# Mutating a nanobody against a DUF1285 protein

The target is a DUF1285 domain-containing protein from Rhodospirillales.

Target sequence: MTENLPNLSNLSRGGENNFPGPVGFTPRPGQIVCGDIDMRIDAQGLWHYLGSPIGRMELVKLFATVLRRDEAGDHWLITPAEMCRIRVDDAAFMAIELTTSGHGRDQEISFRTNIDQVFTLSDQHPLRIEIHPQTQEPAPYLALDHGLEAKLARPVFYEMVDLGVAEMVEQAHIYGVWSKGHFFPIGNMEDIEAP

Starting nanobody, numbered sequentially: QVQLVESGGGLVQAGGSLRLSCAASGSISSALSVGWYRQAPGKERELVAAIFVGGSIDYADSVKGRFTISRDNAKNTVYLQMNSLKPEDTAVYYCNFRRIRKSPSDSGRYDYWGKGTPVTVSS

Co-folded model of the target and the binder:
């Protein structure tokens, strides 16, 4: 049995202080802003506590239910008693599987995360793609609940790209995907001429 | 119908460089993606580098910082500059072109491959 596993009923382990809370969030009466705790989600979506991977998936899923990303982009575990900031290297989750149903504009594209959540690409869970300014590598993100995101794993991103079509949008040719009756741009076709 | 012809492969010592070229018989400027894959004996074909619609580029982790993909749309040619070559880079390198589908129901040929150009990196 491990004595150093994190516990939702006492996240801070006595690390309380006068730390600024999550931006856009007002603490409830009796709720403590406990500052930084030594918990980290790495770039692969793996959770670490006190520098060691958390090996129990059910514990990770439990912590994910209280994870929030504030308006400043910081990540917090928010319980009725405590609000503790954690480190997230990239996105809190990885989308590791893609499934589809339907065809054409009736297509629905769904993603499964590394902790078995399922989200459908939609106006409530839109796609955002960043391009690294120096390497030109894409960093595609699916918006989740509570400001959180899932980064699409490389094979999943390519599966999504293969489902796309060209559409005329405001007199520009745009490549993107249809899901749940909405079109999600991936790239402008005028930018197809690469470096 | 697009045809792709690779050139520039060969035998090179570890630490050396090669530049691969892929000449396309049709325009590559409107492609969904253009890129390079490789297949070592007994292994599955894997992505090396690709340029996607919108201009984004993806490199395999094993080649980042050593390989550079580029293209010349006027010549319908895609290049792979391979520097600091390692024996692990030994493979047949294939040029790949993927066209943009006109609609979700477009069932025409989408994916085009060259015949490959072998690269051997000696230790």
């Amino acid at each position: 049995m491990t004595e150093n596993l994190p516990n939702l009923s006492n996240l801070s382990r006595g690390g309380e202080n006068n730390f600024p809370g999550p931006v856009g969030f007002t603490p409830r009466p009796g709720q403590i802003v406990c500052g930084d705790i030594d918990m980290r989600i790495d770039a692969q979506g793996l959770w670490h506590y006190l520098g060691s991977p958390i090996g129990r998936m059910e514990l990770v899923k439990l912590f994910a239910t209280v994870l929030r990303r504030d308006e400043a982009g910081d990540h917090w575990l928010i319980t009725p008693a405590e609000m503790c900031r954690i480190r997230v290297d990239d996105a809190a989750f990885m989308a590791i599987e893609l499934t589809t149903s339907g065809h054409g504009r009736d297509q629905e594209i769904s993603f499964r995360t590394n902790i078995d959540q399922v989200f459908t690409l939609s106006d409530q869970h839109p796609l955002r793609i960043e391009i690294h300014p120096q390497t030109q590598e894409p960093a595609p993100y699916l918006a989740l609940d509570h400001g959180l995101e899932a980064k699409l794993a490389r094979p999943v991103f390519y599966e999504m790209v293969d489902l796309g079509v060209a559409e005329m949008v405001e007199q520009a040719h745009i490549y993107g995907v249809w899901s749940k009756g909405h079109f999600f741009p991936i790239g402008n076709m005028e930018d197809i001429e690469a470096p | 119908q697009v045809q792709l012809v690779e050139s520039g492969g060969g035998l090179v010592q570890a630490g050396g460089s090669l530049r691969l070229s892929c000449a396309a018989s049709g325009s590559i400027s409107s492609a969904l993606s253009v890129g390079w894959y490789r297949q070592a004996p007994g292994k599955e074909r894997e992505l090396v580098a690709a340029i996607f619609v919108g201009g984004s580029i993806d490199y395999a982790d094993s080649v980042k910082g050593r390989f550079t993909i580029s293209r010349d749309n006027a010549k319908n040619t895609v290049y792979l500059q391979m520097n600091s070559l390692k024996p692990e880079d030994t493979a047949v390198y294939y040029c790949n072109f993927r066209r943009i589908r006109k609609s979700p129901s477009d069932s025409g040929r989408y994916d085009y491959w060259g015949k490959g150009t072998p690269v051997t990196v000696s230790s």

All structures and binding changes here are computed predictions, not measurements.

## Ile57Lys/Ile100Tyr

Problem: The binder's Ile57, in CDR2, makes backbone hydrogen bonds with target Gln136 and Glu137. Ile100, in CDR3, rests against target Tyr175 and Met189. Is Ile57Lys/Ile100Tyr positive, negative or null for predicted affinity?

Solution: Negative, most likely. The mutant cannot be placed confidently on the target, leaving the cause unclear. The starting nanobody remains the working design.

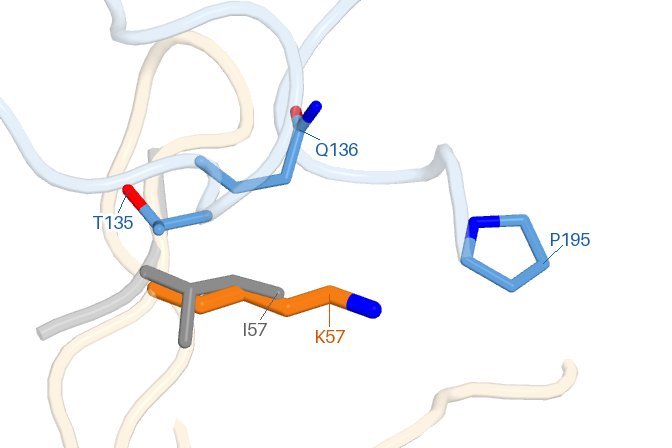
Ile57Lys near target Thr135, Gln136 and Pro195, with the old side chain gray, the new one orange and target residues blue. Dashes in these pictures mark polar contacts in a single prediction; the description keeps to bonds found in a majority of the models.

## Leu32Ile/Ser56Met

Problem: Leu32, in CDR1, touches target Val161 and Tyr175, while Ser56, in CDR2, touches target Pro138. Does Leu32Ile/Ser56Met make the nanobody a weaker binder?

Solution: No, a much stronger one is predicted, and it becomes the working design. Ile32 keeps Tyr175, while Met56 reaches target Ile131, Pro138 and Phe157. Methionine's long, flexible side chain plausibly fills a hydrophobic patch that serine cannot, though either mutation could contribute.

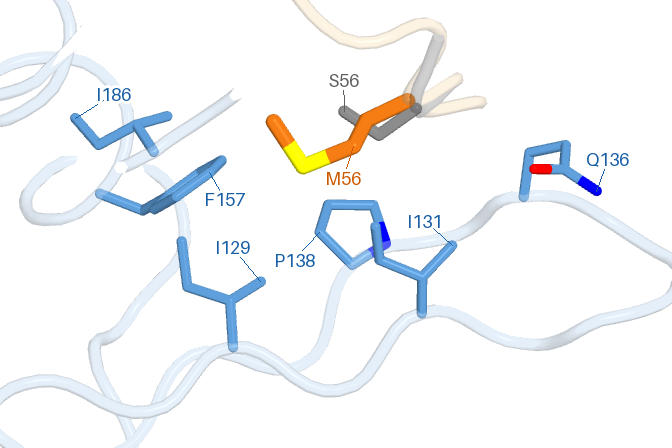
Ser56Met with target Ile131, Pro138 and Phe157.

## Phe52Leu/Pro104Gly

Problem: Phe52, in CDR2, lies against target Tyr158. Pro104, in CDR3, touches the target's Gly104 and Val165. True or false: Phe52Leu/Pro104Gly strengthens binding.

Solution: True, predicted binding improves, and both mutations are kept. Leu52 contacts target Phe157 as well as Tyr158, so a branched side chain may fit these helix residues better than a flat ring. The binder's new glycine makes no lasting contact, but its Ile100 gains target Val165 and Ala166.

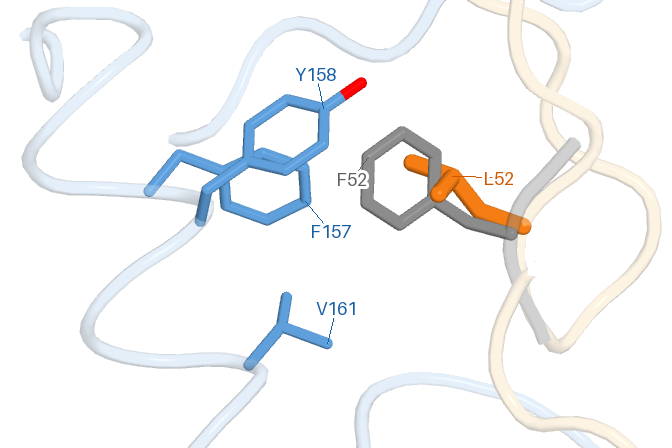
Phe52Leu with target Phe157, Tyr158 and Val161.

## Ser29Val/Leu52Phe

Problem: Ser29, in CDR1, grazes target Met189 and Ile192. Leu52 sits against target Phe157 and Tyr158. How would you rate Ser29Val/Leu52Phe for affinity?

Solution: Strongly negative in the prediction, so the working design stands. Val29 meets target Asp191, a poor partner for a hydrocarbon, and Phe52 loses Phe157. Either could be costly.

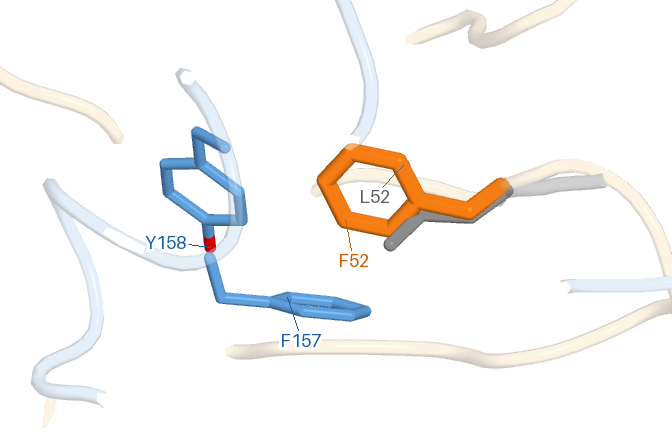
Leu52Phe beside target Phe157 and Tyr158.

## Gly55Tyr/Ile100Val

Problem: Gly55, in CDR2, only brushes target Gln136. Ile100 contacts target Val165, Ala166 and Tyr175. Does Gly55Tyr/Ile100Val weaken binding?

Solution: No, modelled binding is stronger, and this becomes the working design. Tyr55 leans on target Ile131 and hydrogen-bonds to the backbone of Ile186, while Val100 shifts to Met189. The binder's Leu47 and Ala50 also gain target Arg154 and Tyr158, respectively. Tyrosine's combination of ring and hydroxyl probably helps, but its effect cannot be separated from valine's.

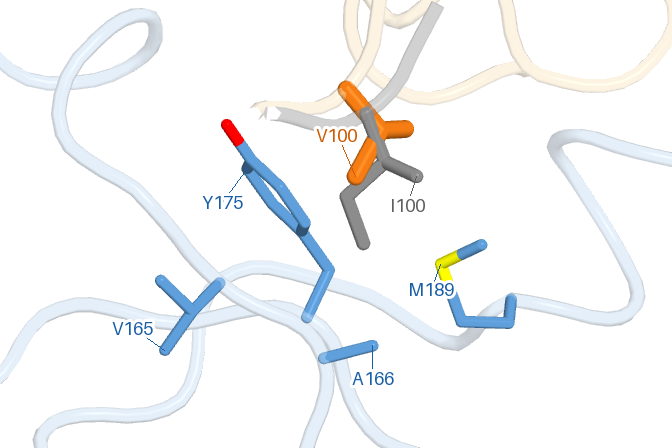
Ile100Val with target Val165, Ala166, Tyr175 and Met189.

## Ser29Gly/Asp58Asn

Problem: Ser29 skims target Ile192 and Glu193. Asp58, in CDR2, forms a salt bridge with target Arg154 and a hydrogen bond with Tyr158, close to the like-charged Glu137. True or false: Ser29Gly/Asp58Asn strengthens binding.

Solution: False; predicted binding gets weaker, and neither mutation is kept. Gly29 has no stable contact. Asn58 retains the hydrogen bond but cannot form the salt bridge, which may matter more than relieving repulsion from Glu137.

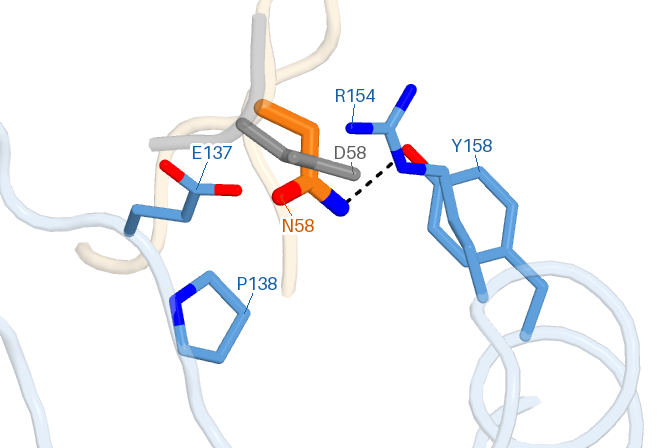
Asp58Asn among target Glu137, Pro138, Arg154 and Tyr158.

## Ile32Leu/Met56Ser

Problem: Ile32 now touches target Val161 and Tyr175, and Met56 spans target Ile131, Pro138 and Phe157. Rate Ile32Leu/Met56Ser as positive, negative or null for affinity.

Solution: Very negative, the model predicts, so Ile32 and Met56 stay. Leu32 has the same partners as isoleucine, whereas Ser56 retains only Pro138. Uncovering the hydrophobic patch is a likely cause, though position 32 may contribute.

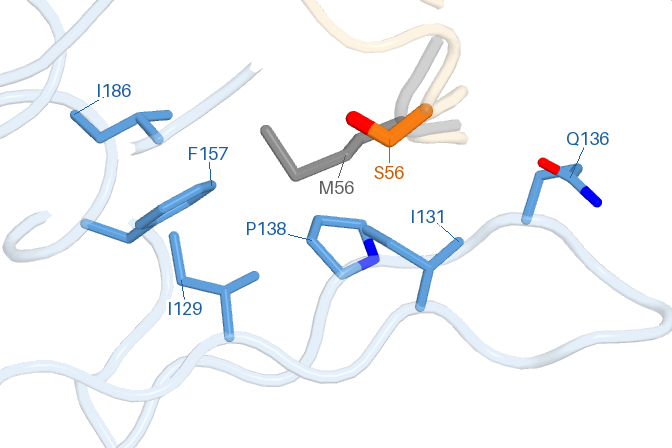
Met56Ser with target Ile131, Pro138 and Phe157.

## Ser30Ile/Leu52Phe

Problem: Ser30, in CDR1, is in faint contact with target Ile192, and Leu52 meets target Phe157 and Tyr158. Does Ser30Ile/Leu52Phe make a weaker binder?

Solution: Yes, weaker by prediction, and the mutant is dropped. Ile30 only grazes target Met189. Phe52 again misses Phe157, and the binder's Leu47 and Ala50 lose their contacts, suggesting that the ring changes how the nanobody sits on this helix.

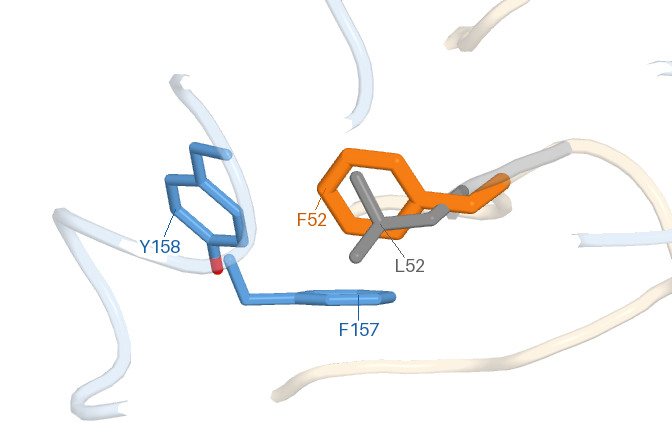
Leu52Phe next to target Phe157 and Tyr158.

## Ser33Tyr/Arg98Asn

Problem: Ser33, in CDR1, has no regular partner on the target. Arg98, in CDR3, forms a salt bridge with target Asp162. True or false: Ser33Tyr/Arg98Asn improves binding.

Solution: False; binding is expected to weaken, and the working design stands. Tyr33 just reaches target Val161 and Asp162, while the shorter, neutral Asn98 loses contact. A glancing ring probably cannot replace the charge pair.

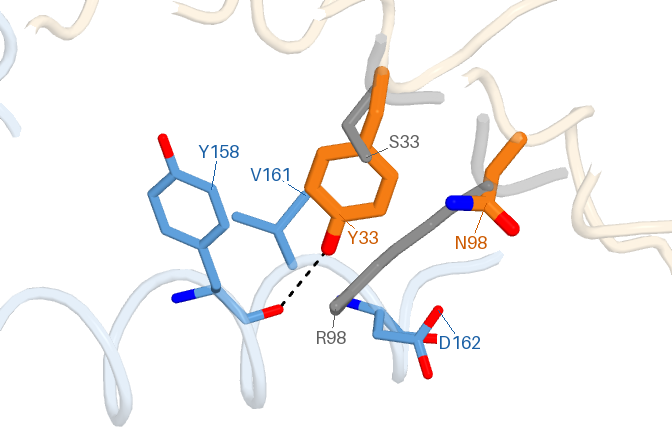
Ser33Tyr and Arg98Asn near target Tyr158, Val161 and Asp162.

## Leu52Phe/Met56Trp

Problem: Leu52 and Met56 share target Phe157, with Leu52 also touching Tyr158 and Met56 touching Ile131 and Pro138. Is Leu52Phe/Met56Trp positive, negative or null for affinity?

Solution: Heavily negative in the model, so neither is adopted. Trp56 keeps methionine's partners, but Phe52 loses Phe157, and the binder's Tyr59 loses its backbone hydrogen bond to target Arg154. Two bulky rings may crowd this site.

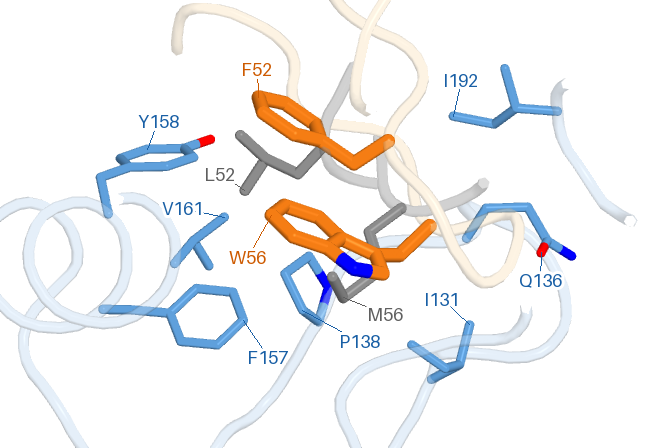
Met56Trp and Leu52Phe around target Ile131, Pro138, Phe157 and Tyr158.

## Ser30Asp/Val53Arg

Problem: Ser30 brushes target Ile192. Val53, in CDR2, nestles among target Tyr175, Ile186, Gly187 and Ile192. Does Ser30Asp/Val53Arg weaken binding?

Solution: Yes, the prediction is much weaker, and the mutant is discarded. No reliable bound arrangement emerges, so any explanation is tentative, but a long, charged arginine seems ill suited to valine's largely nonpolar niche.

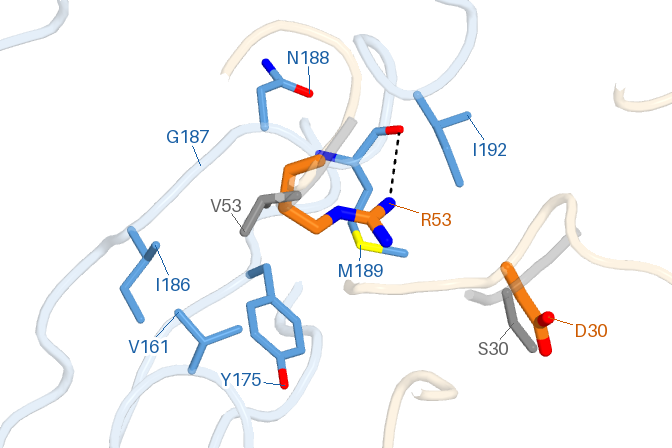
Val53Arg and Ser30Asp with target Tyr175, Ile186, Gly187 and Ile192.

## Ser30Thr/Ile32Val

Problem: Ser30 lies at the edge of target Ile192, and Ile32 rests on target Val161 and Tyr175. True or false: Ser30Thr/Ile32Val strengthens binding.

Solution: False; predicted binding is essentially unchanged, and the working design stays. Thr30 remains peripheral, while Val32 keeps Tyr175 but loses Val161. Valine shares isoleucine's branching next to the backbone, which may explain the tolerance.

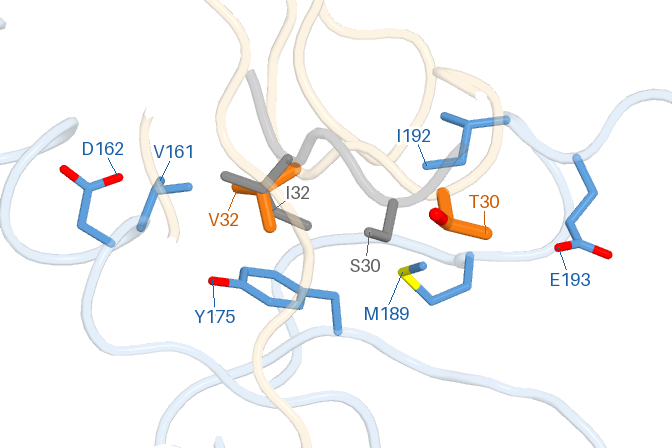
Ile32Val and Ser30Thr with target Val161, Tyr175, Met189 and Ile192.

## Ile57Phe/Asp58Glu

Problem: Ile57 touches target Gln136 and pairs with its backbone. Asp58 bonds to target Arg154 and Tyr158. How does Ile57Phe/Asp58Glu rate for affinity?

Solution: Negative, according to the model, so it is not kept. Both positions preserve those interactions, and Glu58 adds target Pro138, but the binder's Leu47 and Ala50 lose contact. The larger side chains may nudge the nanobody aside, though the contacts offer no clear explanation.

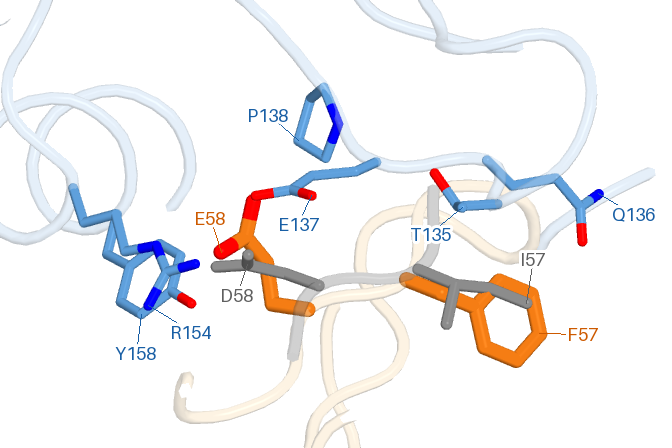
Asp58Glu and Ile57Phe with target Gln136, Pro138, Arg154 and Tyr158.

## Ile32Leu/Val53His

Problem: Ile32 and Val53 both touch target Tyr175. Ile32 also meets target Val161, and Val53 meets Ile186, Gly187 and Ile192. Does Ile32Leu/Val53His give a weaker binder?

Solution: Yes, a far weaker one is predicted, and it is set aside. Leu32 keeps its partners, but His53 loses both target isoleucines, and the binder's Met56 slips off target Phe157. A polar ring probably fits poorly here, though leucine may share the cost.

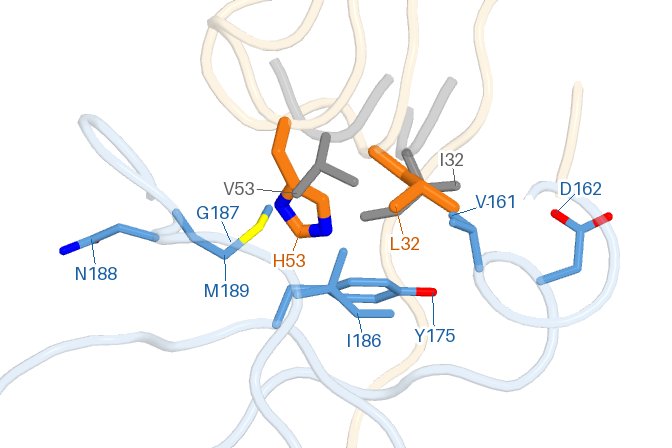
Val53His and Ile32Leu with target Val161, Tyr175, Ile186 and Gly187.

## Ala50Gln/Val53Ile

Problem: Ala50, in CDR2, sits against target Tyr158, and Val53 occupies the niche by target Tyr175 and Ile186. True or false: Ala50Gln/Val53Ile strengthens binding.

Solution: False; computed binding gets much weaker, leaving the working design unchanged. Ile53 keeps valine's partners and adds target Val161, while Gln50 hardly contacts Tyr158. Position 50 may lack room for a long polar group, or isoleucine may overfill its niche.

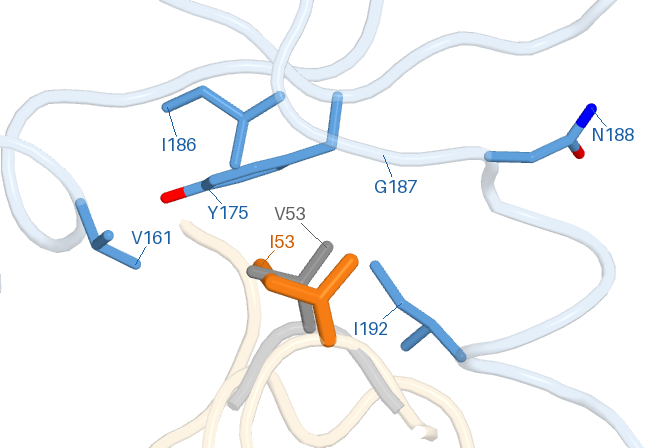
Val53Ile among target Val161, Tyr175, Ile186, Gly187 and Ile192.

## Ala50Asp/Gly54Pro

Problem: Ala50 touches target Tyr158, and Gly54, in CDR2, skims target Asp191 and Ile192. Rate Ala50Asp/Gly54Pro as positive, negative or null for affinity.

Solution: Strongly negative, most likely, and neither is kept. The model cannot settle on a convincing complex. Aspartate might bury a charge against the tyrosine, and proline might distort the loop, but both ideas are speculative.

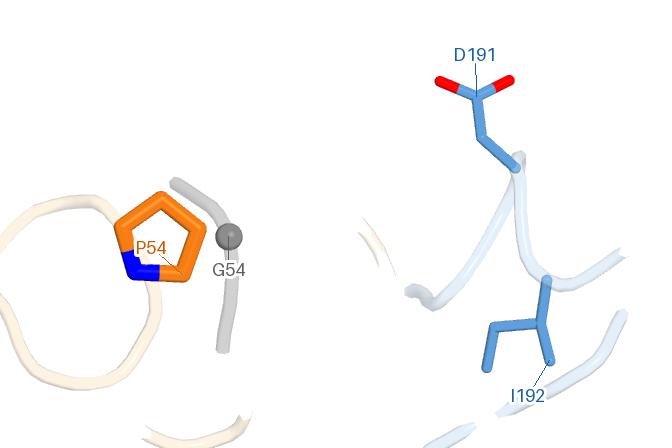
Gly54Pro near target Asp191 and Ile192.

## Ile32Lys/Ser107Ile

Problem: Ile32 contacts target Val161 and Tyr175, while Ser107, in CDR3, has no consistent target contact. Does Ile32Lys/Ser107Ile weaken binding?

Solution: Yes, by a large predicted margin, so the working design holds. Ile107 finds no partner. Lys32 keeps isoleucine's contacts and gains a salt bridge with target Asp162, yet the binder's Leu47 and Ala50 leave target Tyr158. The new charge pair may not repay that loss or the cost of stripping water from lysine.

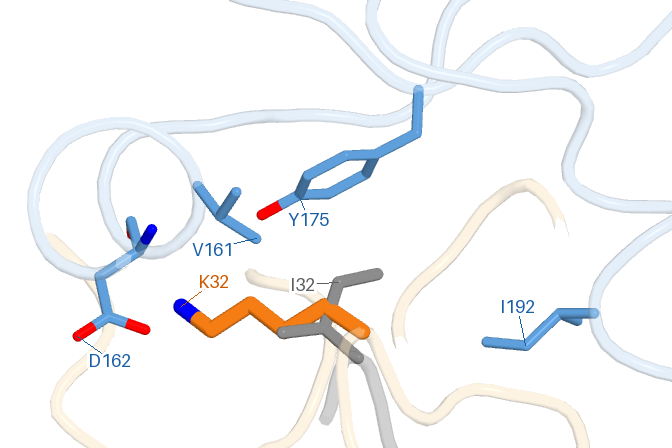
Ile32Lys with target Val161, Asp162 and Tyr175.

## Ile32Leu/Gly54Val

Problem: Ile32 lies against target Val161 and Tyr175, and Gly54 lightly touches target Asp191 and Ile192. True or false: Ile32Leu/Gly54Val strengthens binding.

Solution: False; modelled binding gets weaker, and the mutant is dropped. Leu32 has the same partners, and Val54 meets target Met189 and Asp191, but the binder's Val53 loses target Ile192. The loop may need glycine's flexibility, although every mutant that restores Leu32 also fares worse.

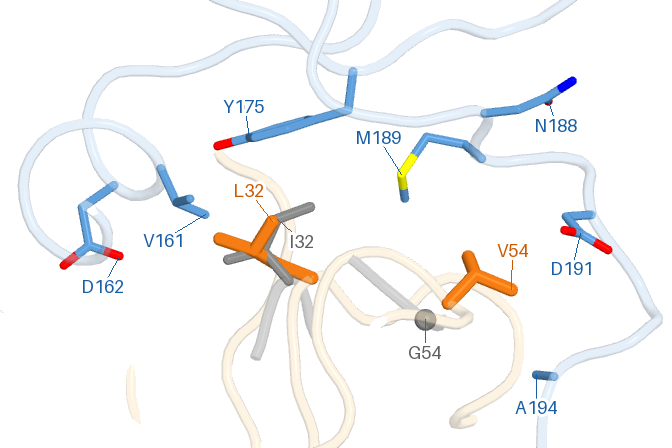
Ile32Leu and Gly54Val with target Val161, Tyr175, Met189 and Asp191.

## What this target wants

The best design carries Leu32Ile/Phe52Leu/Gly55Tyr/Ser56Met/Ile100Val/Pro104Gly. It has a confidently modelled interface and is predicted to bind far better than the starting nanobody.

Final sequence: QVQLVESGGGLVQAGGSLRLSCAASGSISSAISVGWYRQAPGKERELVAAILVGYMIDYADSVKGRFTISRDNAKNTVYLQMNSLKPEDTAVYYCNFRRVRKSGSDSGRYDYWGKGTPVTVSS

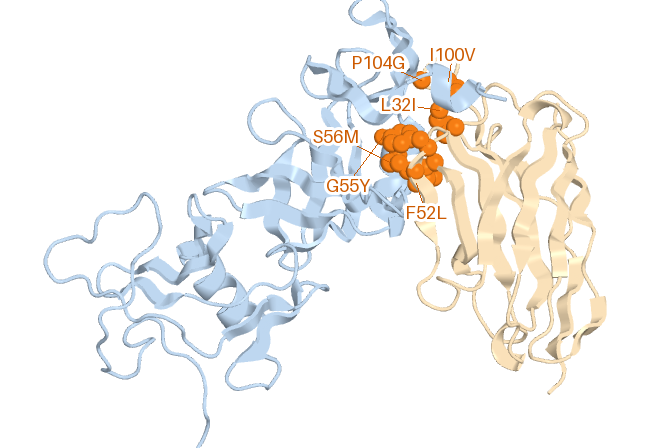
The final complex, with the target pale blue, the binder pale orange and side chains that differ from the start as orange spheres.

Because the mutations come in pairs, preferences at single positions are inferences. The predictions favor a closely fitted, hydrophobic CDR2. That means leucine at 52 against target Phe157 and Tyr158, flexible methionine at 56 across target Ile131, Pro138 and Phe157, and compact valine at 53 by target Tyr175, Ile186 and Ile192. Tyrosine at 55 offers a ring to target Ile131 and a hydrogen bond to the Ile186 backbone. Positions 50 and 54 appear best left small.

Around this core, the predictions favor isoleucine or valine at 32 against target Tyr175, and the best design sets Val100 against target Met189. They also favor keeping the salt bridges from binder Asp58 to target Arg154 and from binder Arg98 to target Asp162, along with Ile57's backbone pairing to target Gln136.

The predictions argue against phenylalanine at 52, serine or tryptophan at 56, larger residues at 50, 53 or 54, and charges in the nonpolar sites. Mutants altering the peripheral positions 29, 30, 33 and 107 show no gain, and an added contact seems to help little when the packing around target Phe157 and Tyr158 is disturbed.